# Interface mutations in a minibinder against a peptidase C39 protein

The starting design is an 84-residue minibinder, modelled with a helix, neighbouring strands and its C-terminal tail against a peptidase C39 domain-containing protein from a Caldilineaceae bacterium.

Target sequence: MPSLNLTHHPQRQGADCLAACAWMALDFVGVHIRYERLLQLLKVRQGSGASFLNLALLESHFNSLSVVIAREYDDPMGLLETYLVNSYPVIASVNTIDLPYWAGEAVDHAVVIAGLDEATLLIYDPWFTAPQTVASIQFESAWMRHTFLYAIITKRA

Starting design: MSEELEVFRLPKEGLSEEELAFLRSRAGGDRERLERAIERRVRSGVSASRLVNFLMRMPEIVIHVKFEDDGTFYVVIEVRELYV

Structure prediction before any mutation:
């Protein structure tokens, strides 16, 4: 069972989820950056957040990084397993209405997937201070609402 | 709110009658928009059945379908830019 040991970096303000997800992924690959600088690089705006596509701007700033942003319509859960087995956390764009730990709140949001065990995912959700576990079918539903949009941040070889 | 288009060209062979009926219900419409989308970038290699079943479960996603005489179809998916 692939389970990645991320350092949980909660978002500091209501519109920071993408920056927090990026911070967790960057920290995992050994890239250190001040949070305020990360907000600037991703162009996070108070109250409205940032376009998920802005994760690509990290590649422009850090020559050592490769950022993949894509949508997986064919085998989304198989794609997650493949990345996790290869030690790549996956940043996903979701709507929280299908995530039980959000208790019915419907927010366009970003989370980091760090583990998969049979039918259960380990999720580092920046709104919370601890990782969450979610049934994979429930996560797939939340992710489906955003047409399976995801990002991978890696170091170049 | 900006929009992007995802364009696929896929075989219709092996699709169920329900999947084909769905595609037919979305066929036609704005021919000029379809032709512009097709000229830009076209993807293939995804499972037609999986893509169509995803779209059937997400009726709020706007799509455009064009059938071809060679047993393929185009599907153009309007995707919104997501702010999180």

Binder Glu6, Phe8, Leu51, Phe54 and Ile77 gather around target Tyr73, while binder Ser47 and Arg50 engage target Asp74. Binder Phe54, Arg57, Met58 and Ile61 cover the target stretch from Met144 to Phe148. The tail forms backbone hydrogen bonds with target Ala50 and Phe52 and ends beside target Cys17 and His109.

Nothing here is measured in a laboratory: the structures are predicted, and each outcome rests on a computed score.

## 1. E6M/S47E/F54Y

E6M/S47E/F54Y is predicted to impair binding severely and is discarded. The mutant cannot be placed reliably, so its contacts are unknown. Binder Glu47 might repel target Asp74, or the new hydroxyl at position 54 might suit its hydrophobic surroundings poorly, but the mutations cannot be judged separately.

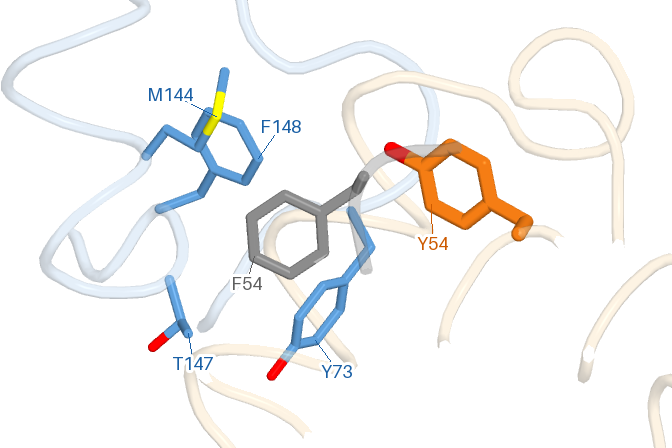
F54Y laid onto the earlier pose, with the old side chain gray, the new one orange, and target Tyr73, Met144, Thr147 and Phe148 blue. Dashes in these pictures mark polar contacts in a single prediction; the description keeps to bonds found in a majority of the models.

## 2. R80T

R80T leaves predicted binding about level and is not kept. Binder Arg80 forms a salt bridge with target Asp108, whereas Thr80 makes a backbone hydrogen bond to target Arg71. The exchange may be even, or the salt bridge may contribute little.

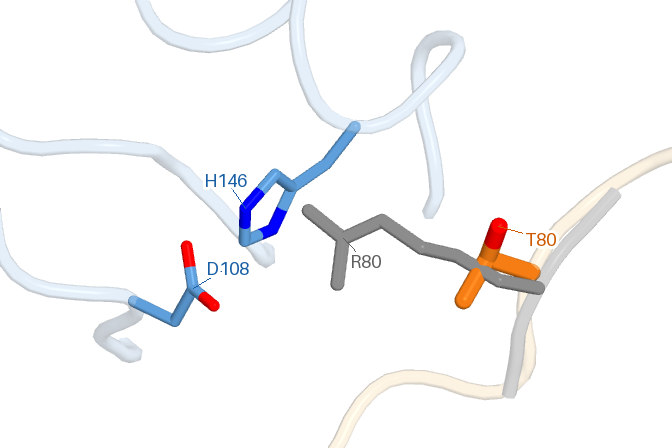
R80T with target Asp108 and His146.

## 3. F54M/I61Y/V84L

F54M/I61Y/V84L is superior by the score and becomes the best design so far. Binder Tyr61 still rests on target Thr147 and adds a hydrogen bond to the target's Arg145 backbone, which an isoleucine side chain cannot make. The longer binder Leu84 trades target Cys17 and Leu18 for Phe52 and Ser93. Target Thr147 loses contact with binder position 54 but gains binder Val79. This mutant alone cannot show which mutation helps.

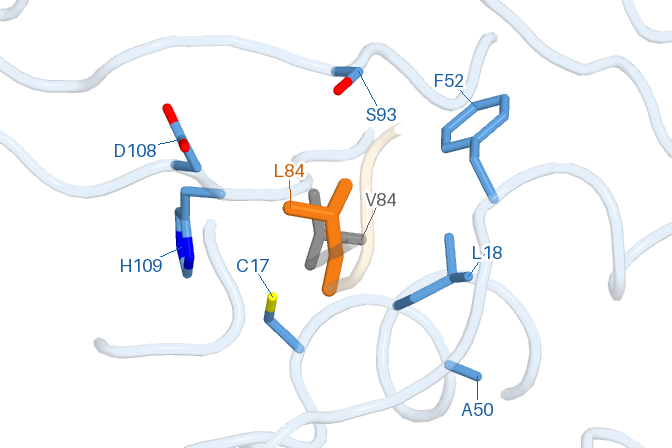
V84L with target Cys17, Leu18, Phe52, Ser93 and His109.

## 4. M54L/L82V/L84V

M54L/L82V/L84V is expected to be a weaker binder than the best design so far and is dropped. Binder Leu54 retains target Phe148 but loses Tyr73 and Met144, suggesting that leucine spans this patch poorly. Both new valines preserve the tail's backbone hydrogen bonds, although binder Arg80 loses its bonds to target Asp108 and His146. Any of the mutations could contribute.

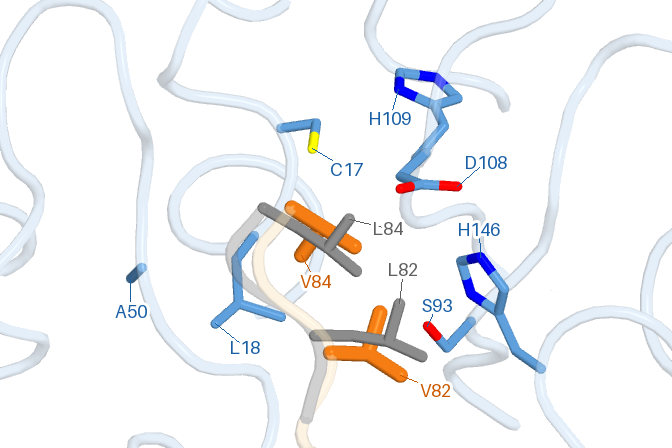
L84V and L82V with target Cys17, Leu18, Asp108, His109 and His146.

## 5. E4R/R50E/E81M

E4R/R50E/E81M is inferior by the score and is set aside. Binder Arg50 hydrogen-bonds to the backbone of target Asp74 and pairs with target Asp75, while Glu50 puts a negative charge near that acidic pair. Repulsion is a plausible cause, though not an isolated one, since binder positions 4 and 81 also lose their marginal contacts.

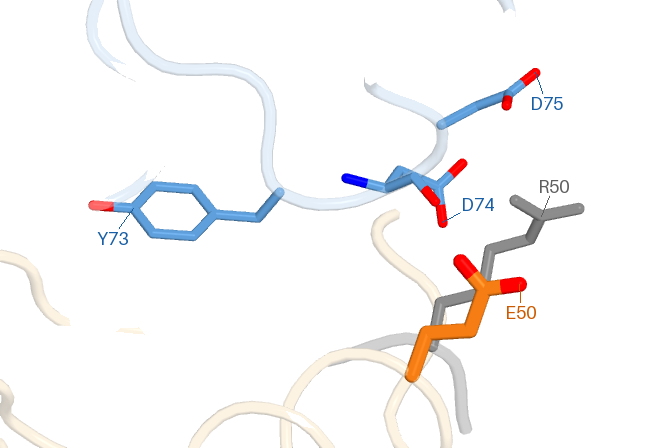
R50E with target Tyr73, Asp74 and Asp75.

## 6. S47R

S47R is predicted to improve binding and is carried forward. Binder Arg47 keeps serine's backbone hydrogen bond to target Asp74 and adds a salt bridge to the same residue. The long, positive side chain probably complements this acidic loop.

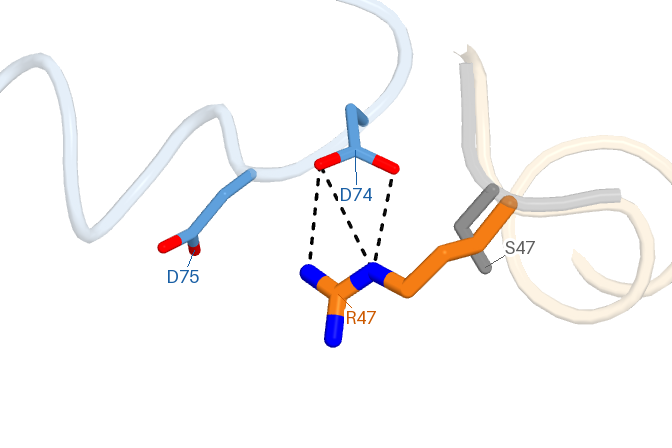
S47R with target Asp74 and Asp75.

## 7. M58E

With M58E, the design is expected to be a much weaker binder, so methionine stays. Binder Met58 lies against target Met144 and Arg145, and Glu58 replaces that packing with a salt bridge to the arginine. Nonpolar coverage appears to matter more here than charge pairing.

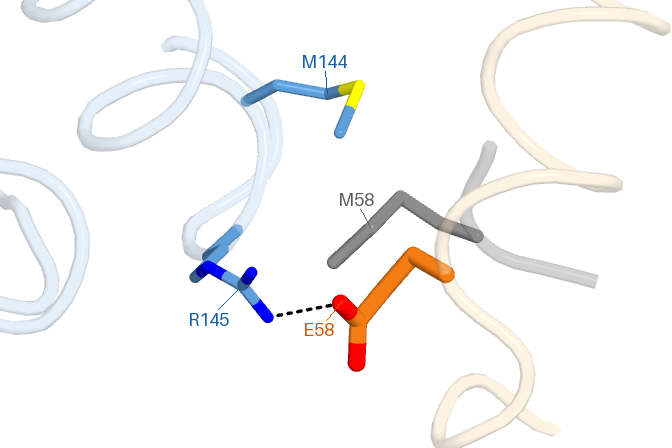
M58E with target Met144 and Arg145.

## 8. L82H

L82H is far inferior by the score and is rejected. Binder Leu82 sits against target His146 while its backbone pairs with target Phe52. The mutant has no dependable placement, so it is only an inference that a polar ring unsettles the tail.

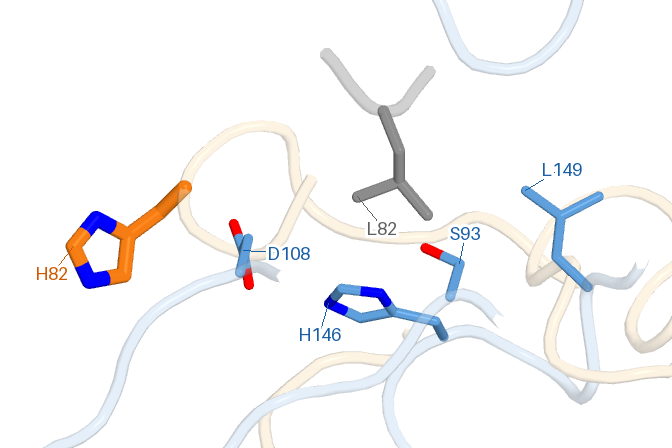
L82H laid onto the earlier pose, with target Ser93, Asp108, His146 and Leu149.

## 9. L84F

L84F is predicted to impair binding and is not adopted. Binder Phe84 keeps the backbone hydrogen bond to target Ala50 and reaches target Cys17 and Leu18, but loses Ala110. The contacts do not clearly explain the result, though a rigid ring may fit less comfortably than leucine.

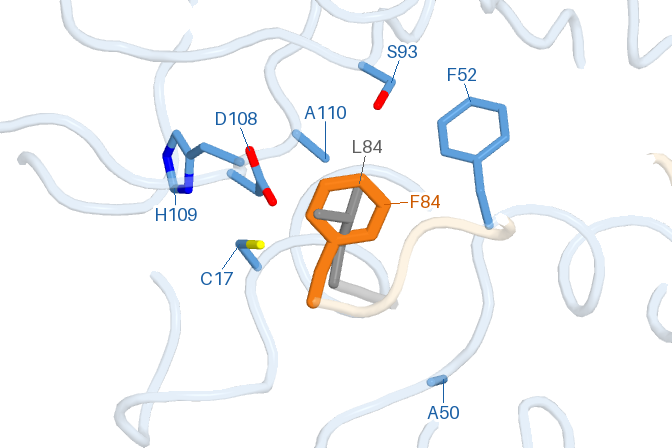
L84F with target Cys17, Phe52, Ser93, His109 and Ala110.

## 10. R80Y

By the score, R80Y is inferior, and arginine remains. Binder Tyr80 retains the backbone hydrogen bond to target Arg71 but gives up the salt bridge to target Asp108 and the hydrogen bond to target His146. Threonine also lacks that bridge and is tolerated in the starting design, so aromatic bulk or the changed background may matter.

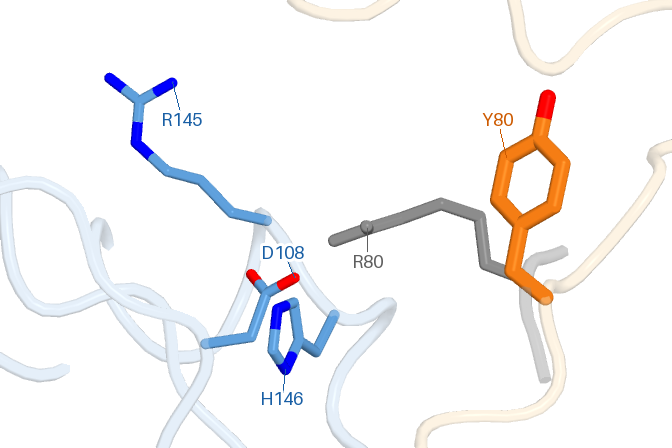
R80Y with target Asp108, Arg145 and His146.

## 11. L84E

L84E is predicted to impair binding greatly and is discarded. No trustworthy arrangement of the complex emerges. Binder Leu84 occupies a pocket lined by target Phe52, Ser93, Asp108, His109 and Ala110, where a carboxylate would probably be costly to bury, especially beside an aspartate.

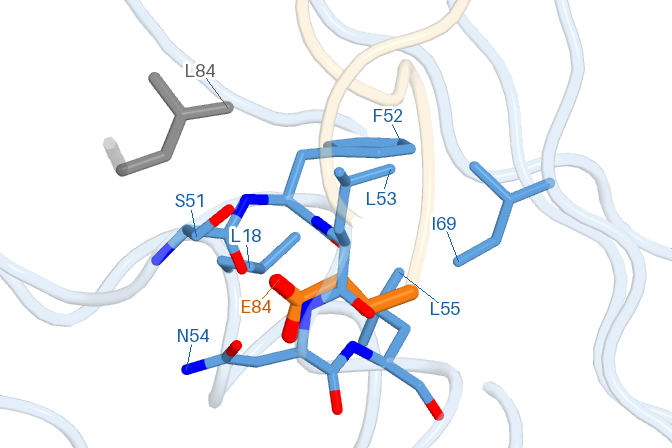
L84E laid onto the earlier pose, with target Leu18, Ser51, Phe52 and Leu53.

## 12. P11E/R50K/L84V

The P11E/R50K/L84V mutant is expected to be a weaker binder and is not retained. Binder Lys50 still touches target Asp74 but lacks arginine's hydrogen bond to its backbone, so charge alone may not suffice. Binder Val84 exchanges target Phe52 and Ser93 for Cys17 and Leu18, and position 11 has no consistent contact in either form. The individual effects are unresolved.

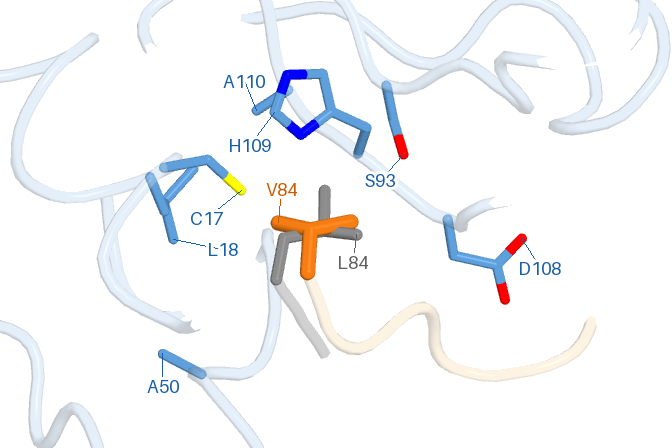
L84V with target Cys17, Leu18, Ser93, His109 and Ala110.

## 13. M54F

M54F is expected to give a stronger binder, which becomes the best design so far. The restored binder Phe54 keeps methionine's contacts with target Tyr73, Met144 and Phe148 and regains Thr147, while binder Glu6 gains a hydrogen bond to target Tyr73. The ring probably fills this patch more fully. This suggests that the gain in mutant 3 comes from I61Y, V84L or both.

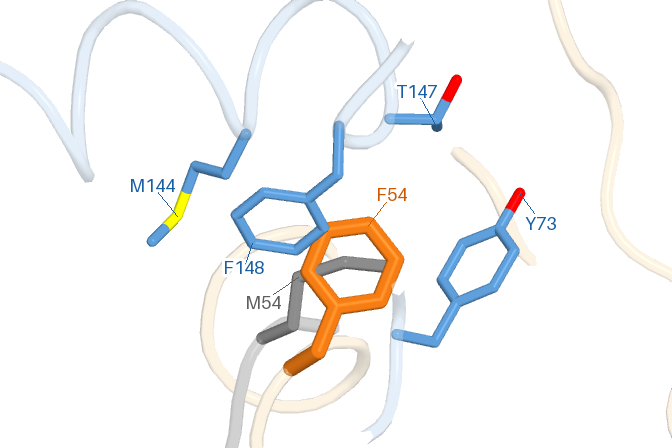
M54F with target Tyr73, Met144, Thr147 and Phe148.

## 14. E81Y

E81Y is inferior by the score and is dropped. Binder Glu81 only grazes target Ser51, whereas Tyr81 lies against target Leu53 and Leu149. Meanwhile, binder Arg80 loses its salt bridge to target Asp108, which binder Leu82 now touches. The new packing may shift the tail unfavorably.

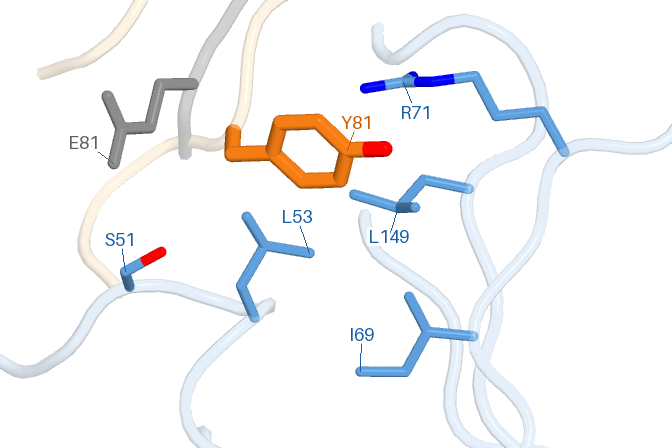
E81Y with target Ser51, Leu53 and Leu149.

## 15. F8Y

F8Y is predicted to impair binding, so phenylalanine stays. Either ring touches target Tyr73, but in the mutant binder Glu6 and Ile77 no longer pack against it. Binder Glu6 pairs with target Arg71, and binder Arg50 loses its salt bridge to target Asp75. The added hydroxyl appears to disturb a closely fitted cluster.

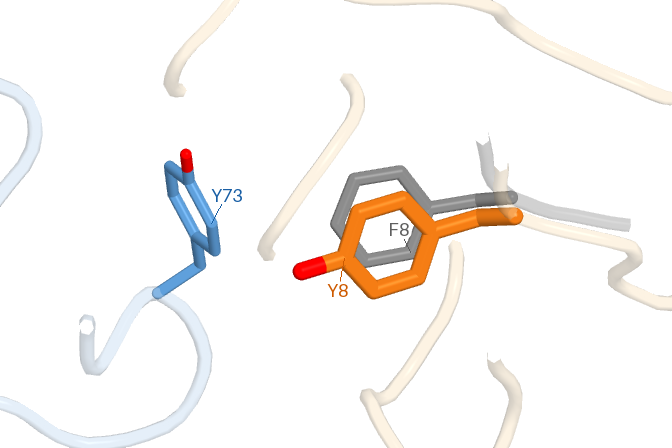
F8Y with target Tyr73.

## 16. V46F

The V46F mutant is expected to be a far weaker binder and is rejected. Like valine, binder Phe46 touches target Tyr73 and Asp74. However, binder Arg47 loses its packing and backbone hydrogen bond with target Asp74, and binder Arg50 loses its salt bridge to target Asp75. The larger ring may push these arginines out of position.

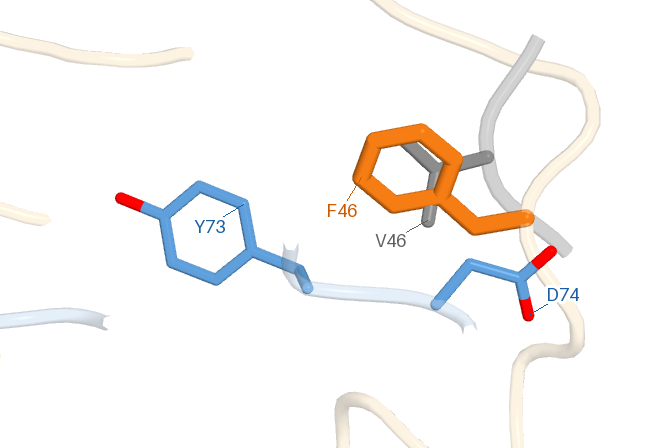
V46F with target Tyr73 and Asp74.

## The resulting design and what the target favors

The best design overall is mutant 13, which differs from the start by S47R/I61Y/V84L. It is far superior to the start by the score, and its interface is predicted with confidence.

Final design: MSEELEVFRLPKEGLSEEELAFLRSRAGGDRERLERAIERRVRSGVRASRLVNFLMRMPEYVIHVKFEDDGTFYVVIEVRELYL

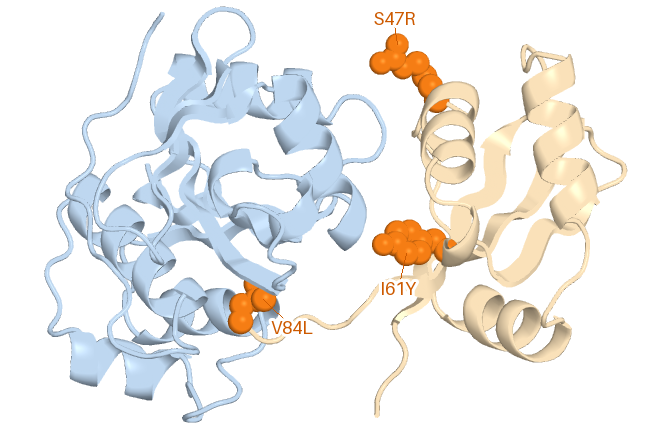
The final complex, with the target pale blue, the binder pale orange and the side chains changed by S47R/I61Y/V84L as orange spheres.

The predictions favor a hydrophobic center on target Tyr73 and the Met144 to Phe148 patch, with phenylalanine at binder positions 8 and 54 and methionine at 58. Tyrosine at binder position 61 adds a hydrogen bond at the edge, although its benefit is not isolated. Facing target Asp74 and Asp75, the predictions prefer arginine at binder positions 47 and 50, next to a compact valine at 46. In the tail, they favor leucine at 82 and 84, with the backbone paired to target Phe52 and Ala50.

The same predictions argue against glutamate at binder positions 58 and 84, histidine at 82, tyrosine at 8, and aromatic side chains at 46, 80, 81 and 84. Negative charge at binder positions 47 and 50 also looks unfavorable, though that evidence comes only from combined mutations.